An aspartate, the second of two side by side in a loop, puts a negative charge next to a largely nonpolar patch of helix and strand. This is our site, on a response regulator from Kurthia, and our binder is a nanobody.

The target, possibly one domain of the full protein: MRIVICDDNYSTINFVHNSLERLAKTSDWKVEFVLTTRKHTSVQQFLTLHRAEVYYISVDLENDEGFALAEEIRQRDPQAEIVLLSTSATTLATVDDTVVKSYQMLLQEQTAHFEKRLLEGFTALYNQKG

The starting nanobody: QVQLVESGGGLVQAGGSLRLSCGASGTPISKLVMGWYRQASGKQRELVASIDPRGRLKYADSVKGRFTISRDNAKNTVYLQMNSLKPEDTAVYYCKARIFEDNRILSYWGQGTQVTVSS

Co-folded model of the target and the binder:
């Protein structure tokens, strides 16, 4: 399972990466982090030649770039699993009603709650794809 | 739980004005994405206007320049000021609230208020 992480917060990238890597190792799952970046343009360049199964995209990026990137991923790959990350519940609530079912959404609240939901969400995605 | 009660609908002549109100309870509207939707007879429900917690506004093209969404956080109420009304604005108008809670978006609807614009 190929994974992309895009978030302008380096600590968030590391936390998501390390949490999923530990889950995959303990579950004997095969995962590959094919791109981890702070820049949405790096994901856009990746999509010109490559695909991943799961995309973790921050919607806290400037100028709504995270929402625009998620829409671009969906347009290019109807089968992609897209997980929106935000520190703000009100930002997540702005997801368009017509596409809200296309995404998982993770609120970056208390670390233990965030990690629990991250791992539960990935487990569900892996079992659906696997 | 969020509860929404609309008021202010009625019969109005074309060119007239009407102000809809949506009283919310259960959560401060400053934390909600609030919107007005309408459904004309035999048609699908469509977005008319919305306001998010940061004050960003959206309007359907058919109502831009005529309708204004606003809120009063102290009264926990959202308004839709409708000016220059046309017969094609005739519909049931619904207030909707959205909140991100328990790892998902929850949506709450009011019961609707009828707006009828006569020629």
């Amino acid at each position: 399972m190929r994974i992309v992480i895009c978030d302008d917060n380096y600590s968030t990238i590391n936390f998501v990466h390390n949490s999923l890597e530990r889950l995959a190792k303990t579950s004997d799952w095969k995962v590959e982090f094919v791109l981890t970046t702070r820049k949405h343009t790096s994901v856009q360049q990746f999509l010109t030649l490559h695909r991943a199964e799961v995309y973790y995209i921050s919607v806290d990026l400037e100028n709504d770039e995270g929402f625009a990137l998620a829409e671009e991923i969906r347009q290019r790959d109807p089968q992609a699993e897209i997980v929106l990350l935000s520190t703000s519940a009100t930002t997540l609530a702005t997801v368009d009603d017509t596409v809200v079912k296309s995404y998982q959404m993770l609120l970056q609240e208390q670390t233990a709650h965030f990690e629990k939901r991250l791992l539960e969400g990935f487990t569900a995605l892996y079992n659906q794809k696997g | 739980q969020v509860q929404l009660v609309e008021s202010g609908g009625g019969l109005v002549q074309a060119g007239g004005s009407l102000r809809l109100s949506c009283g919310a309870s259960g959560t401060p509207i400053s934390k909600l994405v609030m919107g007005w939707y309408r459904q004309a007879s035999g048609k699908q429900r469509e977005l008319v206007a919305s306001i998010d917690p940061r004050g960003r506004l959206k309007y359907a093209d058919s109502v831009k320049g005529r309708f204004t969404i606003s809120r009063d956080n102290a009264k926990n109420t959202v308004y839709l000021q409708m000016n220059s009304l046309k017969p094609e604005d005739t519909a049931v108008y619904y207030c909707k609230a959205r909140i991100f809670e328990d790892n998902r978006i929850l949506s709450y609807w009011g019961q609707g208020t009828q707006v009828t614009v006569s020629s």

We work from modelled complexes of the two, so every structure and binding outcome is computed rather than measured. Numbering is sequential along each chain, with no antibody scheme applied.

The aspartate is the target's Asp97, which starts out in salt bridges with the nanobody's Lys96 and Arg98. Each mutant is compared with the reference, meaning the best design so far, and all mutations are in the nanobody.

## Isoleucine at 100

Does F100I hurt or help binding? It hurts badly, by prediction. In the reference, Phe100 of CDR3 lies against the target's Ala89, Leu92, Ala93, Met105 and Leu107. The mutant cannot be placed reliably on the target. Isoleucine is also hydrophobic, but it is shorter and branched, and probably cannot cover this patch as a flat ring does.

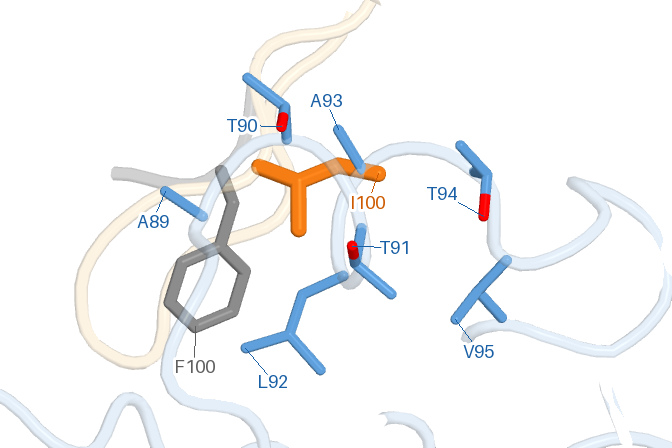
F100I laid onto the reference pose near the target's Ala89, Leu92 and Ala93, with the old side chain gray, the new one orange and target residues blue. Throughout, dashed lines are the polar contacts of just the one model drawn; only those that persist from model to model count as bonds in the text.

## Three aromatic rings

Do P53Y, F100Y and I105F together improve binding? No, they are predicted to make it far worse. Pro53 in CDR2 rests on the target's Thr90, and Ile105 in CDR3 on its Ala93, Val100 and Met105. No dependable pose emerges. Two larger side chains may crowd the interface, and Tyr100 brings a hydroxyl to a nonpolar patch, but we cannot separate these effects.

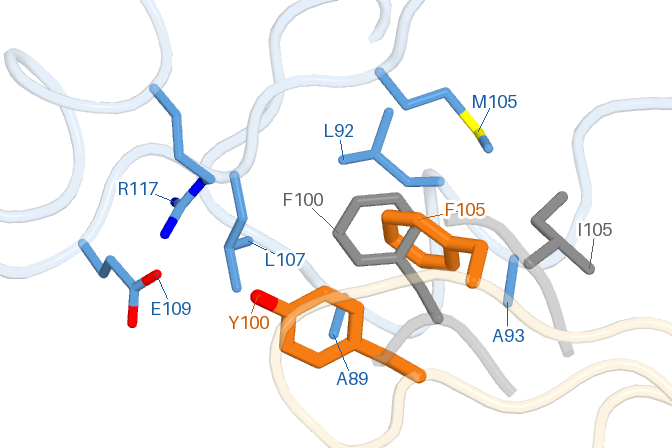
F100Y and I105F beside the target's Leu92, Ala93, Met105 and Leu107.

## Positions 52, 98 and 105

Is the mutant with D52N, R98L and I105Y a stronger binder than the reference, or a weaker one? A much weaker one, the model says, and its position is uncertain. Asp52 in CDR2 touches the target's Thr94. Arg98 in CDR3, besides pairing with Asp97, hydrogen-bonds to the backbone of the target's Ala93 and Val95. Leucine's side chain can make none of these polar bonds, though the other two mutations may share the blame.

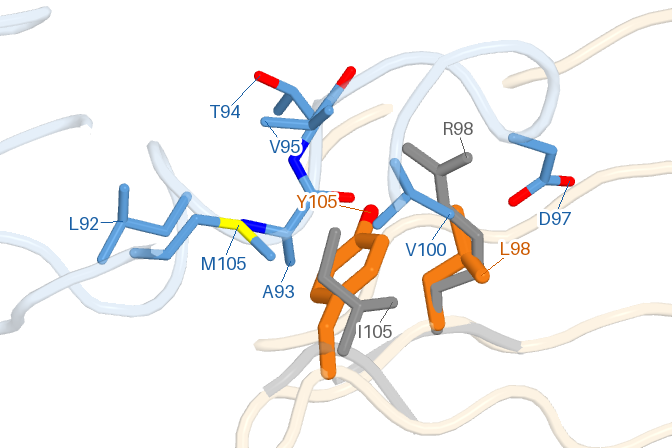
I105Y and R98L laid onto the reference pose, near the target's Ala93, Val95, Asp97 and Val100.

## Reversing a charge

If the nanobody carried R98D, would binding get stronger? No, it is expected to weaken sharply, with no convincing complex. Aspartate cannot donate arginine's hydrogen bonds to the target's backbone, and it brings a negative charge toward the target's Asp96 and Asp97. Both the lost bonds and the repulsion plausibly count.

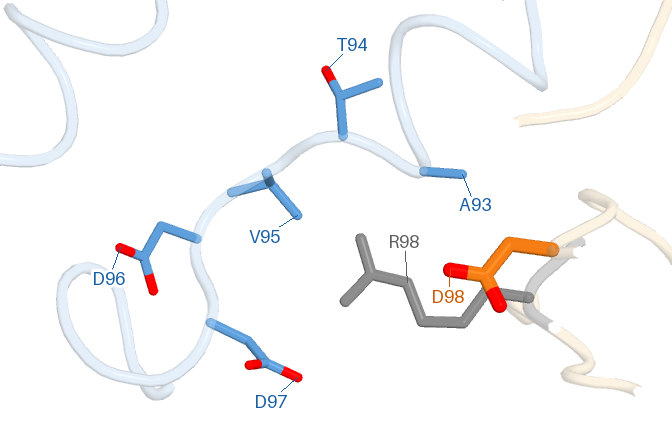
R98D beside the target's Ala93, Val95, Asp96 and Asp97.

## Along CDR3

Do I99M, F100Y and N103S strengthen the nanobody's hold? No, predicted binding gets far weaker. Ile99 only grazes the target's Ala93, while Asn103 leans on its Arg117. The model finds no clear placement for the mutant. Tyrosine at 100 now appears in a second large loss, which is suggestive, but again it has company.

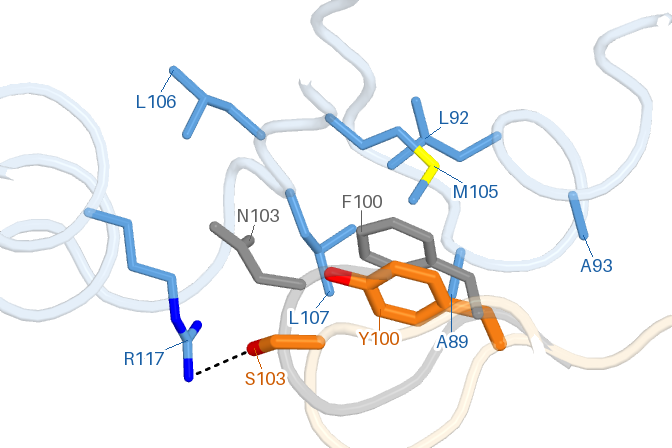
F100Y and N103S near the target's Leu92, Met105, Leu107 and Arg117.

## Moving a branch

Does I105L hurt or help? It helps in the prediction, and this mutant becomes the reference. Leu105 keeps the contacts with the target's Ala93 and Val100 but gives up Met105, while the nanobody's Arg98 gains packing against the target's Val95. Leucine is the same size as isoleucine and branches one carbon farther out, so the gain probably comes from shape.

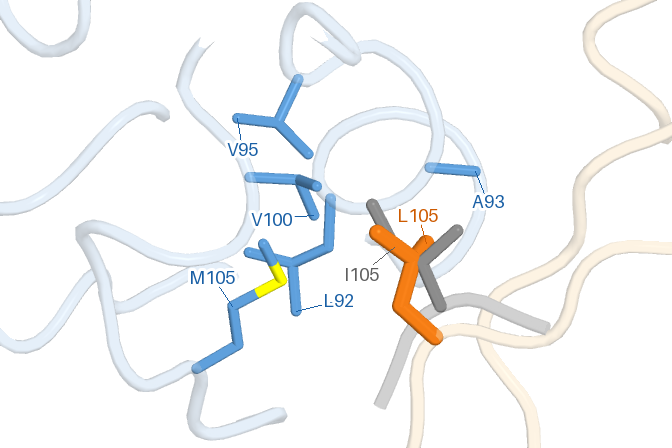
I105L among the target's Ala93, Val95, Val100 and Met105.

## Positions 53, 102 and 105

Do P53N, D102E and L105W improve binding? No, the computed result is far worse, without a trustworthy pose. The mutant replaces the proline on the target's Thr90 and lengthens Asp102, which only brushes the target's Arg117. Tryptophan may be too large for leucine's place against Ala93 and Val100, though it is not tested alone.

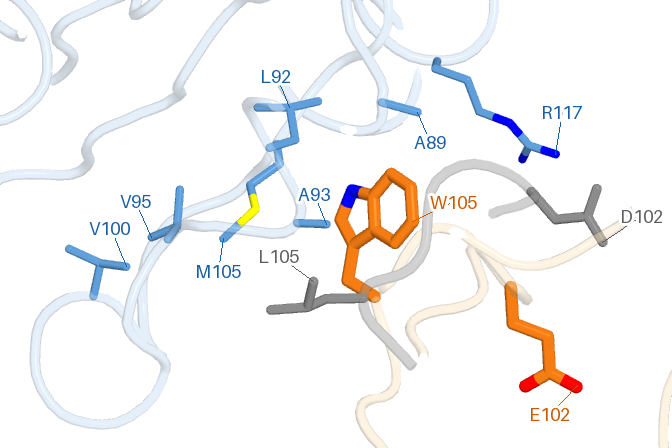
L105W and D102E near the target's Ala93, Val100, Met105 and Arg117.

## CDR1 and CDR2 together

With V33F, D52L and R54H, do we have a stronger binder or a weaker one? A far weaker one is predicted, and its binding arrangement is unresolved. Val33 of CDR1 sits on the target's Ala93 and Thr94, with Asp52 also on Thr94, so bulkier replacements could push that helix away. Histidine, usually uncharged, would also be unlikely to keep Arg54's salt bridge to the target's Asp64.

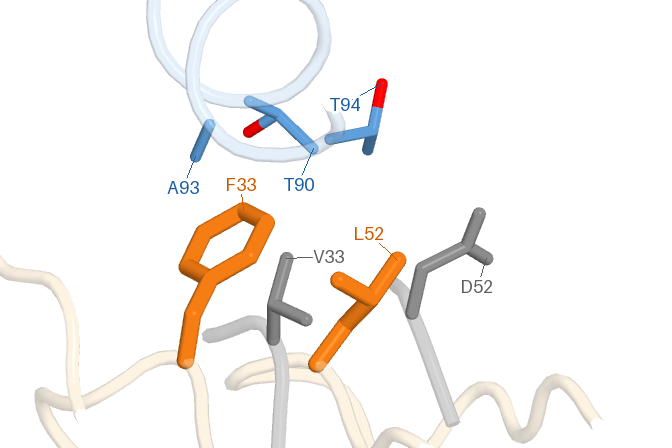
V33F and D52L facing the target's Thr90, Ala93 and Thr94.

## Threonine at 52

If the nanobody carried D52T, would binding get stronger? No, the model has it weakening. Threonine touches the target's Thr94 just as aspartate does, but the nanobody's Arg98 loses its hydrogen bond to the backbone of Ala93. The cost may therefore be indirect, arising from a small shift in how the proteins meet.

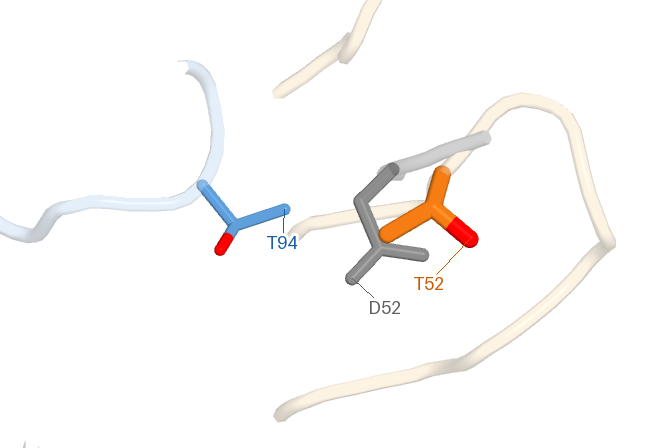
D52T next to the target's Thr94.

## Threonine at 57

Does L57T strengthen the hold on the target? No, predicted binding stays roughly where it was, and we keep the reference. Neither leucine nor threonine at this CDR2 position makes lasting contact with the target, which probably explains the indifference.

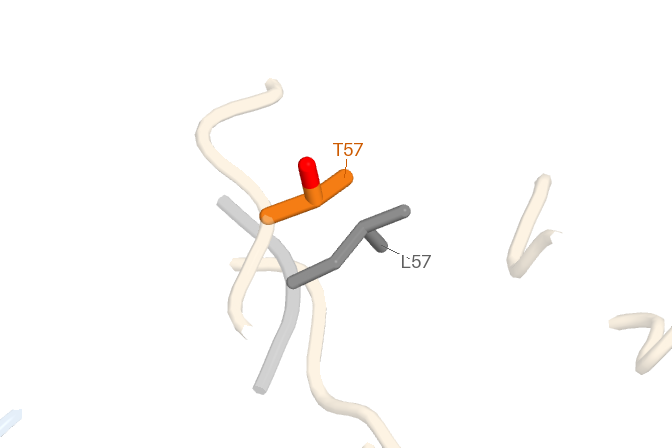
L57T, with no target residue close enough to be drawn.

## Exchanging basic residues

Do K31R, K58W and R98K hurt or help? They are predicted to hurt. Position 31 in CDR1 skims the target's Thr90 either way, and Trp58 in CDR2 loses lysine's faint contact with Asp96. Lys98 keeps the salt bridge to the target's Asp97 and the backbone bond to Val95, but loses the bond to Ala93 and the packing on Val95. For a second time, losing the Ala93 bond accompanies a decline, although three mutations leave the cause open.

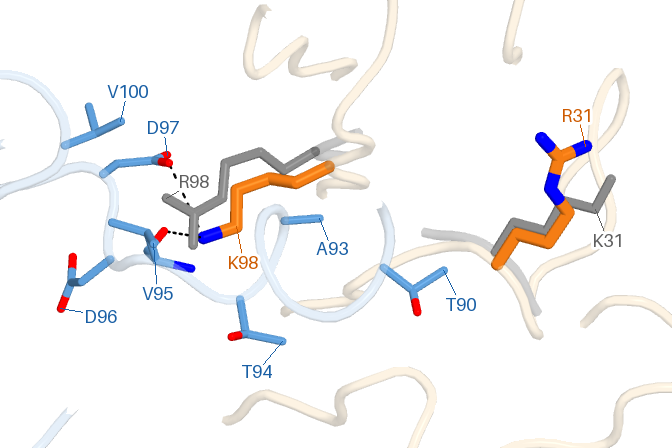
R98K and K31R near the target's Thr90, Ala93, Val95 and Asp97.

## Relocating the rings in CDR3

Do R98Y, F100M and D102Y improve binding? No, it becomes much worse in the model, which cannot settle on a pose. Tyrosine is unlikely to reproduce Arg98's two bonds to the target's backbone, and flexible methionine replaces the ring on the nonpolar patch. Either could be costly, and we cannot clear Tyr102, where aspartate hardly meets the target.

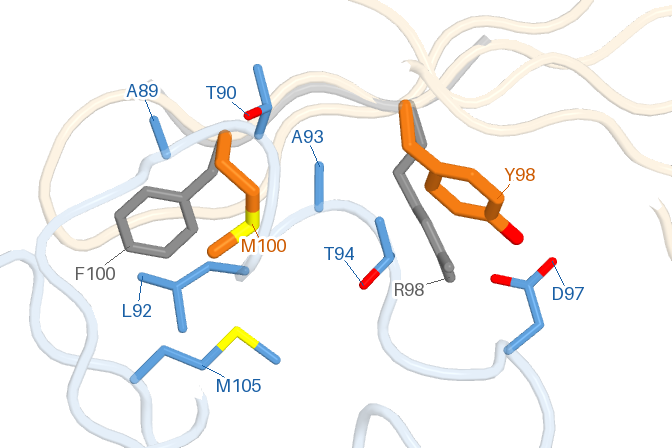
R98Y and F100M laid onto the reference pose, near the target's Leu92, Ala93, Asp97 and Met105.

## Positions 31, 56 and 105

Do K31P, R56F and L105R give a stronger binder or a weaker one? A much weaker one, by computation, with no credible placement. Phenylalanine cannot keep the salt bridge from Arg56 in CDR2 to the target's Asp64, and Arg105 puts a charge where leucine meets Ala93 and Val100. Proline may also distort CDR1. Any of these could contribute.

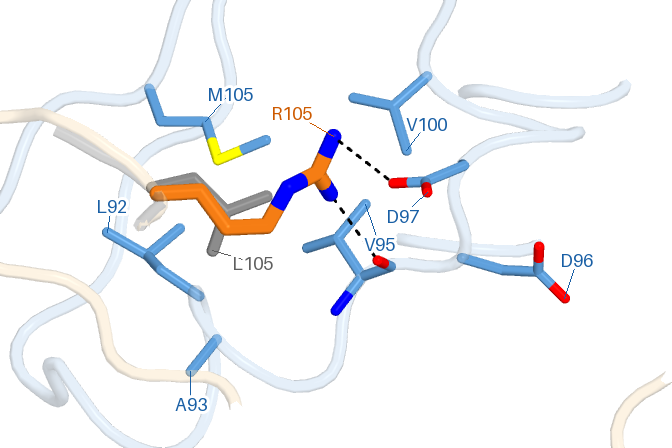
L105R among the target's Ala93, Val95, Asp97 and Val100.

## Positions 52, 103 and 104

If the nanobody carried D52T, N103G and R104E, would binding get stronger? No, a steep fall is predicted, and the pose is in doubt. Glycine removes the side chain resting on the target's Arg117 and may loosen CDR3. Arg104 has no persistent target contact, so the contacts cannot tell us what reversing its charge does.

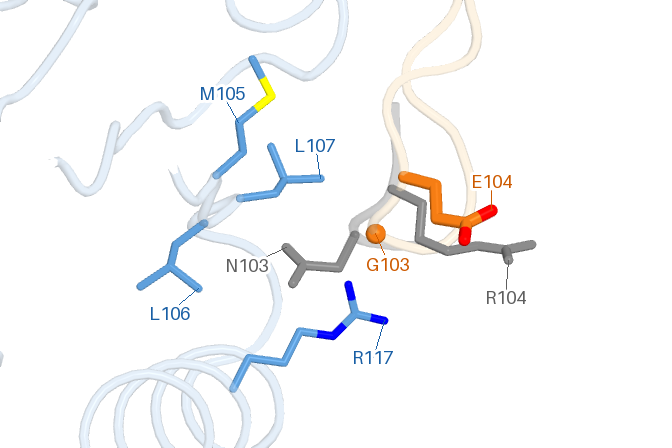
N103G and R104E near the target's Met105, Leu107 and Arg117.

## One mutation in each CDR

Do I29F, D52T and R98Q strengthen the hold? Yes, predicted binding strengthens greatly, and this mutant becomes the reference. Gln98 gives up the Asp97 salt bridge and the packing on Val95, yet its amide keeps both backbone bonds, to the target's Ala93 and Val95. Thr52 now meets Thr90 instead of Thr94. The nanobody's framework residue Tyr37 gains a hydrogen bond to the target's Asp96 and packing on Thr98, while Leu105 leaves Val100.

Position 29 stays clear of the target, so contacts do not explain its part. Since D52T alone lowers predicted binding, its effect may depend on its partners, and the credit belongs to the combination.

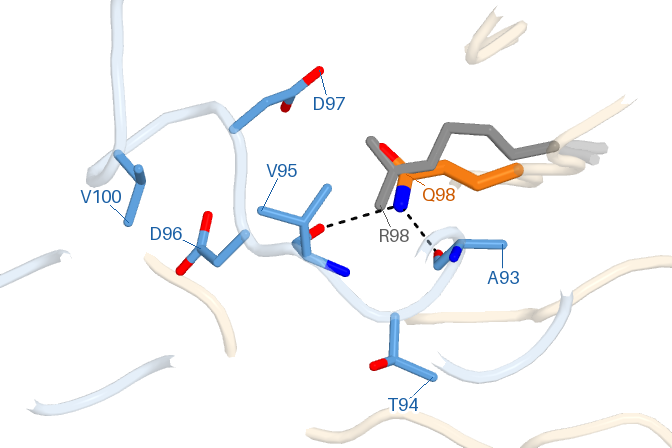
R98Q beside the target's Ala93, Val95, Asp96 and Asp97.

## What the target asks for

The best design carries I29F, D52T, R98Q and I105L. It is predicted to bind far better than the start, with moderate confidence in the modelled interface.

Its sequence: QVQLVESGGGLVQAGGSLRLSCGASGTPFSKLVMGWYRQASGKQRELVASITPRGRLKYADSVKGRFTISRDNAKNTVYLQMNSLKPEDTAVYYCKAQIFEDNRLLSYWGQGTQVTVSS

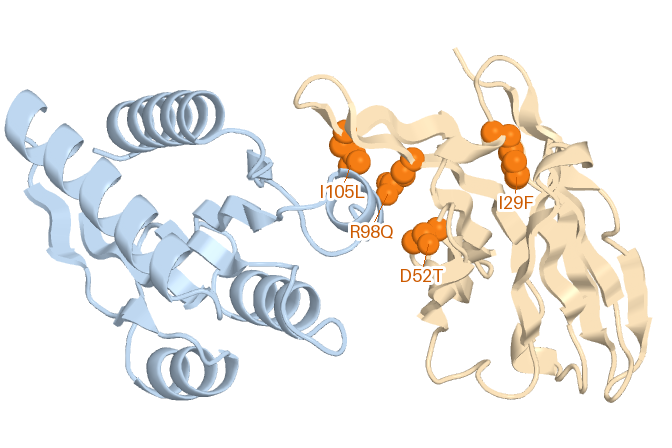
The whole final complex, with the target pale blue, the nanobody pale orange and side chains that differ from the start as orange spheres.

The predictions favor an interface built around CDR3. Position 100 suits phenylalanine, spread over the target's Ala89, Leu92, Met105 and Leu107. Position 105 suits leucine, which ends up against Ala93, Val95 and Met105. Position 98 appears to need a donor that reaches the backbone of both Ala93 and Val95, and a positive charge there is dispensable.

Around this core, the favored design keeps the nanobody's small Val33 and Thr52 against the target's helix, and Asn103 on Arg117. Salt bridges run from its Lys96 to the target's Asp97, and from its Arg56 and Lys58 to Asp64. Its framework helps too, with Tyr37 bonding to Asp96, and both Tyr37 and Trp109 packing on Thr98.

The predictions argue against an acid at nanobody position 98 and isoleucine at 100. Less firmly, because these mutations come only in groups, they discourage tyrosine or methionine at 100, aromatic or charged residues at 105, leucine or tyrosine at 98, extra bulk at 33, and removing the arginines that face the target's Asp64.